# Minibinder variants against a HotDog ACOT-type domain

The target is a HotDog ACOT-type domain-containing protein from Chloroflexota, and the sequence shown may be just one domain of it.

Target sequence: MNPFDRIFNRYRNFPDVDVSQGRSIAYSRSTTRRMMELIDANGHGNVHGGVIMRMVDEAAAIVAIKHSQSPTVVTARVERFDFLAPAFIGDVVSVNCTMHYVGRSSMEVGVEVTAEDLINREIRKIASSYVIYVALDENRKPRPVPPLLAENEEEAKIIEYARQRRLRRQKIDEEFKQLQETNDAQ

Starting minibinder, 90 residues: GFFALFFESNEDFYRAFERISRLRVERRRRVAGASEEARDEFRRFEAVLRRYERALRRFDGSFEGPWELLAILSDIVAADWNVEMALARS

A model of the two together, with the target as the first chain:
């Protein structure tokens, strides 16, 4: 057996998951940190947006993979991306990710990005977002994920706020769909 | 945030272009009587906005499409920050 076949087979593991058992917010919470180096920035010392977005996408996906136990998750939507400040060479960028809501196969991950200036001992919020993932099976079809559990009042608030955001989004999507159906009928 | 952009639908990427284009007009007026440094930073801001426009024209709503647009929007925020810093120094 060649080494490539061994590696490939490991990455295609899709375990059966008992979705009657929930998982806490803390179970999947993740933080990714990296120091911004010269190669990460433009000629003015501002970290490239592509570096930040890759860190966000990868860090948020870790939370979704841990919660779902699906090696394959896809980004269905990115919303409420708040661009607050640039990051600079020498900053330690932290991407803090927390599960906020779980549907049948979908997951909403809350993302907060900070930049720490180690010399001046300052931490700045540089971005925040919600990234929606869908867990997939080996045939690239949506698969069920475990429900999300709140283990304390703070976690319960996180889930409730996320529920309200989803209800608002559903109203917006339904209004847009009605407009599209009217336009298509013409 | 000071310069916050919120994206809840694909249409928000087109609205962001219109909003940032109006910001471009305002910034152009402010740099006209400012230092050469401020005008140079403004030209870089305009170049990044042009990158956004090109990416927006290719945008097909795919899962990977939003990340490119978001990355360029992050670069626009940084470029505008550089304009403001250069104006403050002039």
């Amino acid at each position: 057996m060649n080494p490539f076949d061994r590696i490939f087979n490991r990455y295609r593991n899709f375990p059966d998951v008992d979705v009657s058992q929930g998982r806490s917010i803390a179970y999947s919470r993740s933080t990714t940190r990296r120091m911004m180096e010269l190669i990460d920035a433009n000629g003015h010392g501002n970290v490239h947006g592509g570096v930040i977005m890759r860190m966000v996408d990868e860090a948020a996906a870790i939370v979704a993979i841990k919660h779902s136990q699906s090696p394959t998750v896809v980004t269905a939507r990115v919303e409420r991306f708040d661009f607050l400040a640039p990051a600079f060479i020498g900053d330690v960028v932290s991407v803090n990710c927390t599960m906020h809501y779980v549907g049948r196969s979908s997951m909403e991950v809350g993302v907060e990005v900070t930049a720490e200036d180690l010399i001046n001992r300052e931490i700045r919020k540089i971005a925040s977002s919600y990234v929606i993932y869908v867990a997939l099976d080996e045939n690239r079809k949506p698969r069920p994920v475990p429900p999300l559990l709140a283990e304390n009042e703070e976690e319960a608030k996180i889930i409730e706020y996320a529920r309200q955001r989803r209800l608002r989004r559903q109203k917006i999507d339904e209004e847009f769909k009605q407009l599209q159906e009217t336009n298509d009928a013409q | 945030g000071f310069f916050a952009l919120f994206f809840e639908s694909n249409e928000d990427f087109y609205r962001a272009f219109e909003r940032i284009s109006r910001l471009r007009v305002e910034r152009r007026r402010r740099v006209a009587g400012a230092s050469e440094e401020a005008r140079d930073e403004f030209r870089r801001f305009e170049a990044v906005l042009r990158r956004y426009e090109r990416a927006l024209r290719r945008f097909d709503g795919s899962f990977e499409g939003p990340w490119e647009l978001l990355a360029i929007l992050s670069d626009i925020v940084a470029a505008d920050w550089n304009v403001e810093m250069a104006l403050a120094r002039s």

The site combines a target strand running from T75 to F83, a helical surface bearing G49, M53, V56 and D57, and loops around H44, N46 and P86. The binder lays its first strand alongside the target strand and rests its third helix across the site, while its second helix reaches target H44.

All structures and outcomes here are computed rather than measured, so read each binding effect as a prediction. Substitutions are always in the binder. Each candidate is built from and compared with the baseline, the best design so far.

## 1. F3R, F6R, F63W and N82I

F3R, F6R, F63W and N82I probably leave the modelled binder holding the target less tightly. On the binder strand, F6 lies against target R80, whereas R6 brings a like charge close to it. In the third helix, I82 cannot make the hydrogen bond that N82 forms with target N46, and W63 trades target V74 and A76 for T75. Loop position 3 stays peripheral. Repulsion and the lost bond are plausible causes, though neither is isolated. The starting design remains the baseline.

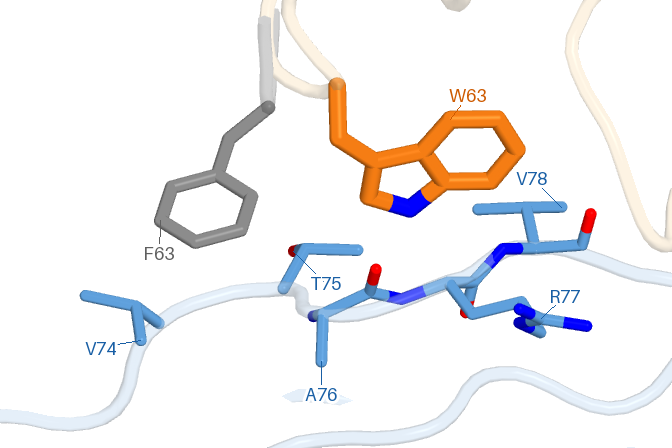
F63W beside target V74 to V78, with the old side chain gray, the new one orange and target residues blue. Throughout, dashed lines are the polar contacts of just the one model drawn; only those that persist from model to model count as bonds in the text.

## 2. A4K, F6T, R44H and F63M

With A4K, F6T, R44H and F63M, the binder is predicted to bind more strongly than the baseline. Binder T6 still rests on target R80 and adds a hydrogen bond to D82, suggesting that a small hydroxyl side chain suits this charged face of the strand. Binder M63 lies against target A76 and R77, while K4 makes only glancing contact. Binder position 44 still touches target H44 but loses its hydrogen bond, and binder N82 gains one to that residue's backbone. All four substitutions carry forward.

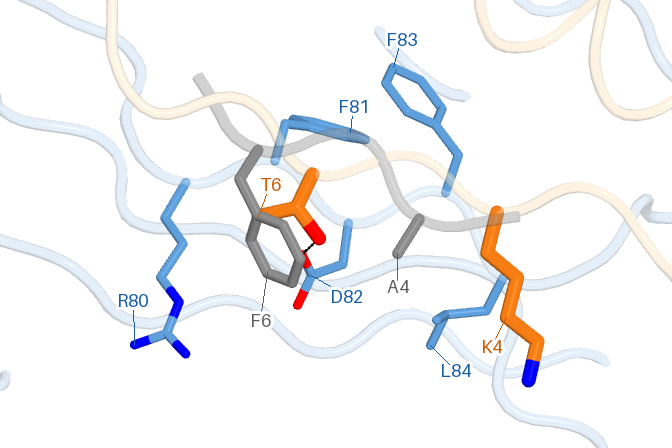
F6T and A4K beside target R80 to L84.

## 3. L5F, E8P, L70V and L73V

The set L5F, E8P, L70V and L73V is predicted to underperform the baseline. In the third helix, the shorter V70 no longer reaches target V78, although V73 still meets F83. On the binder strand, P8 loses contact with target R80, and F5 moves its backbone pairing from target F83 to R80 and F81. Thinner hydrophobic packing and a strand disturbed by proline could both contribute. The baseline stays.

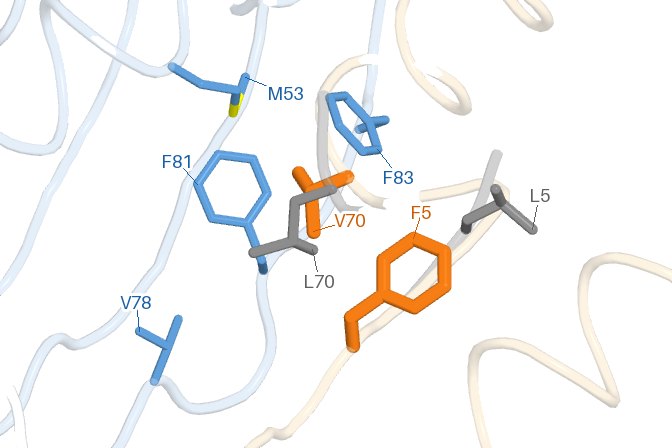
L70V and L5F with target M53, V78, F81 and F83.

## 4. K4R, D40E, S74N and V77I

Per the model, K4R, D40E, S74N and V77I probably leave recognition of the target intact. Binder positions 4 and 40 keep their charges and only graze the target. In the third helix, N74 and I77 preserve contact with target F83, and N74 also reaches G49, without evident net benefit. None is kept.

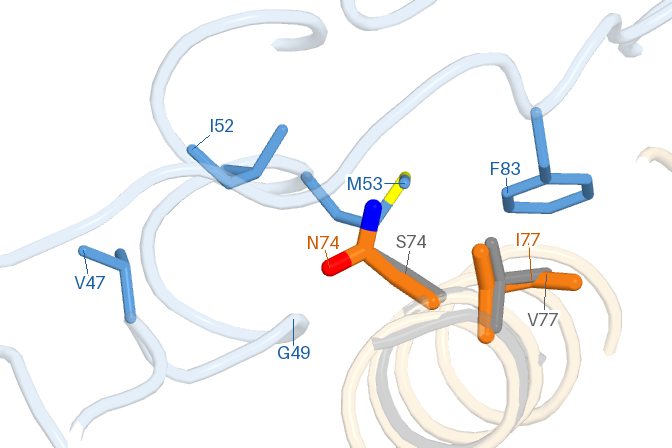
S74N and V77I with target V47, G49, I52, M53 and F83.

## 5. F3Y, K4R, F7D and M63R

F3Y, K4R, F7D and M63R are expected to leave the binder holding the target just as tightly. Binder position 7 exchanges backbone pairing with target R80 and F81 for a salt bridge to R77, and R63 largely withdraws from the surface. Meanwhile, binder Y3 pairs with the backbone of target F83, and R4 forms a salt bridge with target D82, though close to the like-charged R80. The strand seems to change register, with gains offsetting losses. The baseline is unchanged.

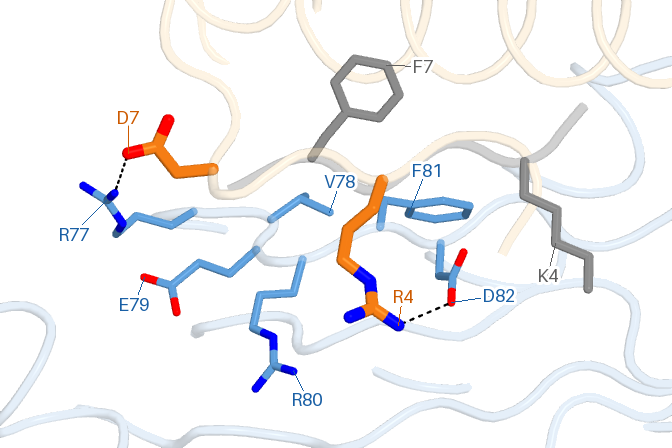
F7D and K4R beside target R77 to D82, with the old binder laid onto the new pose.

## 6. F7I and S74A

The candidate carrying F7I and S74A is computed to bind more strongly than the baseline. Binder I7 keeps backbone pairing with target F81 but gives up contacts with R80 and F83. Binder A74 sits against target F83, as serine does. These contacts do not explain the gain. Isoleucine favors strands and alanine favors helices, so either may stabilize the local structure. Both carry forward.

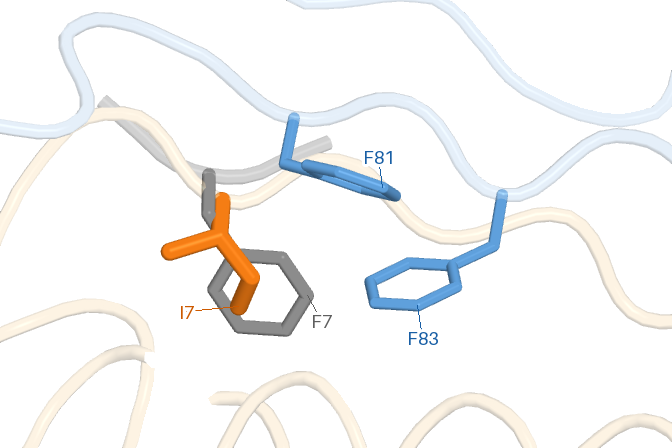
F7I with target F81 and F83.

## 7. A71Y and A74F

Set against the baseline, A71Y with A74F is predicted to fall short. Both rings extend the third helix's reach: Y71 adds target G50 and M53, and F74 adds target G49, I52 and P86. Along the same helix, however, M63, W67 and V77 lose contact with target A76, V56 and F83, respectively. The added bulk may prop the helix away from the surface. Both alanines stay.

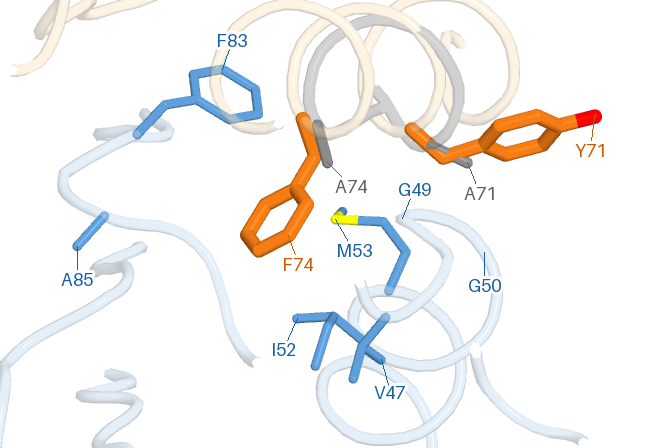
A74F and A71Y among target G49, G50, I52, M53 and F83.

## 8. K4R

In the model, K4R alone probably preserves recognition of the target. This binder loop lysine rests on target L84, whereas arginine only brushes F83 and L84. Either positive side chain appears acceptable at this edge of the site, and K4 stays.

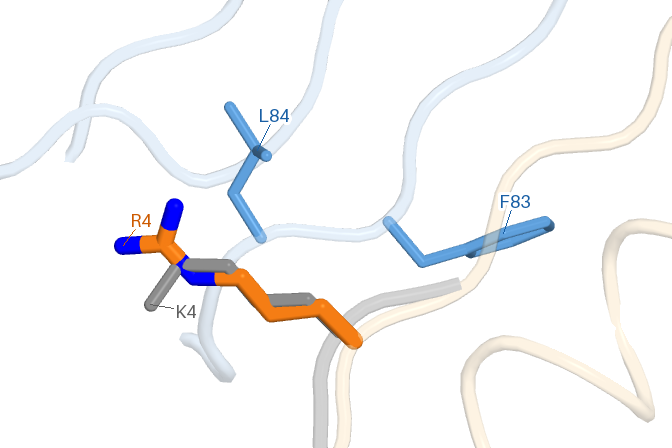
K4R beside target F83 and L84.

## 9. L5H, E8D, L70A and L73Q

L5H, E8D, L70A and L73Q probably leave the modelled binder holding the target far less tightly. Binder position 5 loses both backbone pairing and packing with target F83. Binder A70 falls short of target V78, and Q73 puts a polar group against F83. Position 8 swaps its links to target R80 and R169 for a salt bridge with R77. The pose shifts, and binder T6 loses target R80 and D82. Stripping leucines from a hydrophobic patch is a likely cause, though their individual roles are unresolved. The set is dropped.

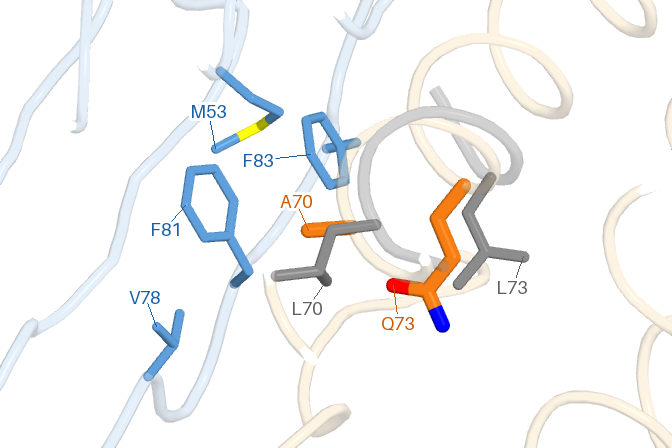
L70A and L73Q with target M53, V78, F81 and F83.

## 10. P66T

With P66T, the binder is predicted to bind more strongly than the baseline. In the third helix, P66 has no consistent contact with the target, while T66 settles against target V78. This isolated substitution probably helps by extending the packing beside binder W67 and L70, and removing proline's backbone constraint may also matter. Binder E41 stops packing against target H44, apparently at an affordable cost. T66 carries forward.

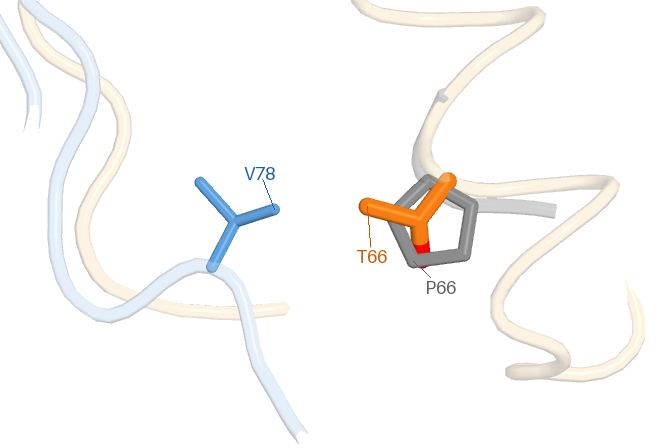
P66T beside target V78.

## 11. E8S and L70F

The pair E8S and L70F is predicted to match the baseline. Binder F70 covers the same target residues as leucine: M53, V78, F81 and F83. Binder S8 gives up the salt bridge to target R80 and the backbone hydrogen bond to R169. Elsewhere, binder F2 leaves target L84 to P86, while I7 gains target F83. The salt bridge may be dispensable, or its loss compensated. The baseline stays.

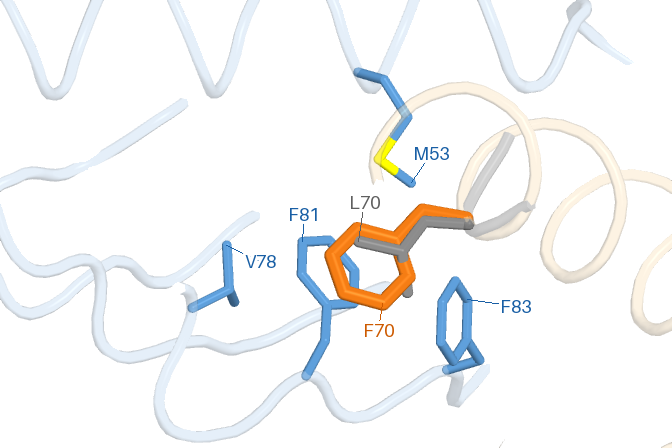
L70F with target M53, V78, F81 and F83.

## 12. L5F and L70F

Per the model, L5F and L70F probably leave recognition unchanged. Each ring reproduces its leucine's contacts, and position 5 retains backbone pairing with target F83. Binder V77 and W81 gain target A85, while F2 and M63 lose some packing. The hydrophobic patch seems to accept larger side chains here without rewarding them. Neither is kept.

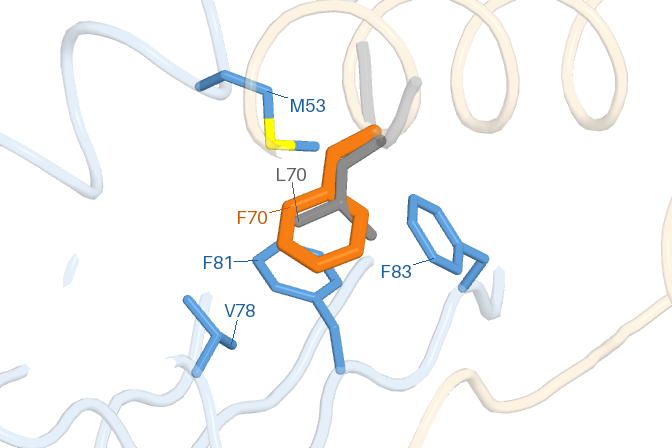
L70F against target M53, V78, F81 and F83.

## 13. F2Y and A78S

F2Y and A78S are expected to leave binding about as tight as before. In the binder's opening loop, Y2 keeps target A85 and P86 but loses L84. In the third helix, S78 rests on target N46, as alanine does. Neither added hydroxyl finds a hydrogen bond to the target, which may explain the tie. The baseline stays.

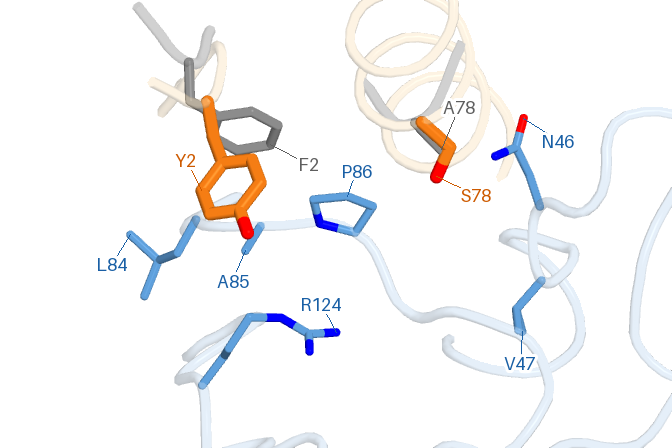
F2Y and A78S near target N46, V47, L84, A85 and P86.

## 14. E8S, D40E, E41R and L70F

The candidate with E8S, D40E, E41R and L70F is computed to bind as strongly as the baseline. Binder S8 loses the salt bridge to target R80 but keeps its backbone bond to R169. In the second helix, R41 touches target H44 without the hydrogen bond of E41, and E40 remains marginal. Binder F70 again mirrors leucine's contacts. These outer polar links appear replaceable, and nothing carries forward.

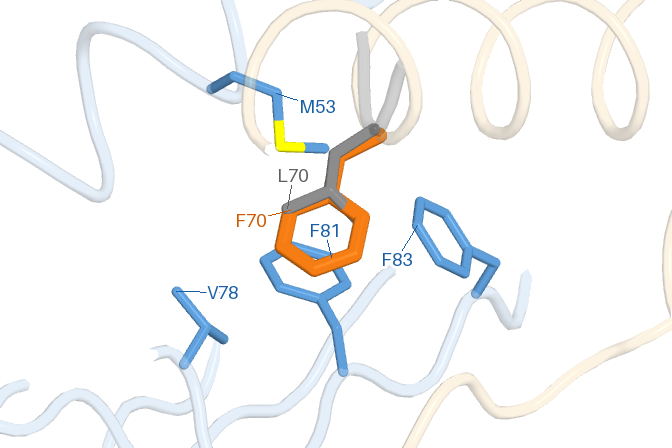
L70F beside target M53, V78, F81 and F83.

## 15. L5F

On its own, L5F is predicted to stand level with the baseline. The binder strand keeps its backbone pairing and packing with target F83. Binder F2 loses target L84 to P86, while T6, E41 and V77 gain packing. Leucine and phenylalanine seem interchangeable here, so L5F alone is unlikely to explain candidate 3. L5 stays.

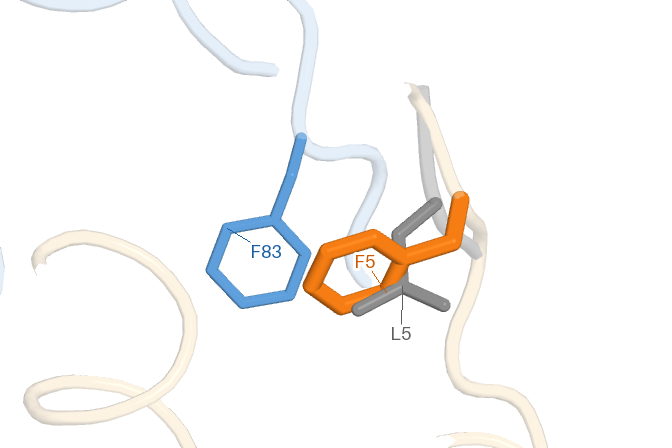
L5F beside target F83.

## The resulting design

The best design is candidate 10, which carries A4K, F6T, F7I, R44H, F63M, P66T and S74A. It is predicted to bind far better than the start, and its interface is modelled with confidence.

Final sequence: GFFKLTIESNEDFYRAFERISRLRVERRRRVAGASEEARDEFRHFEAVLRRYERALRRFDGSMEGTWELLAILADIVAADWNVEMALARS

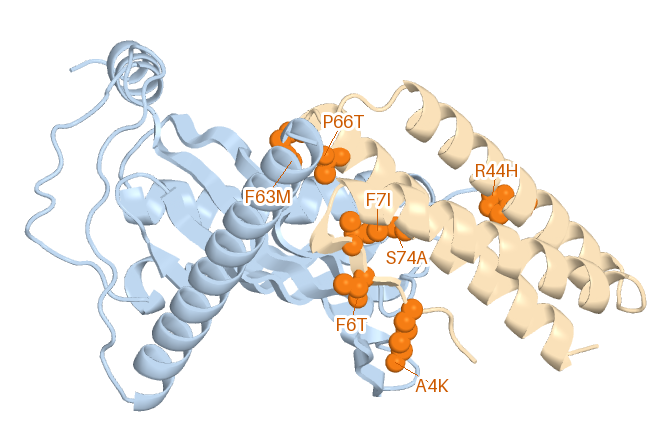
The final complex, with the target pale blue, the binder pale orange and side chains that differ from the start as orange spheres.

## What this target wants from a binder

The predictions favor a helix that covers the hydrophobic patch of target M53, V78, F81 and F83. Binder W67, L70 and L73 supply the bulk, with phenylalanine also tolerated at 70. Threonine at 66 extends the cover and is the only gain traced to a single substitution. Alanines at 71 and 74 appear to let the helix sit close.

They also favor a strand whose backbone pairs with target F83 and F81 through binder positions 5 and 7. The preferred design has a large hydrophobic residue at 5, isoleucine at 7, and threonine at 6 bonding to target D82. Farther along the site, binder D75 bonds to the backbone of target G49, binder N82 bonds to target H44 and N46, and binder W81 covers target P86 and F88, though none of these is tested alone.

The changes to avoid are inferred from combined substitutions: shrinking or making polar the leucines at 5, 70 and 73, placing aromatic rings at both 71 and 74, putting arginine at 6 or proline at 8, and removing the amide at 82. Conservative swaps at the rim make little predicted difference.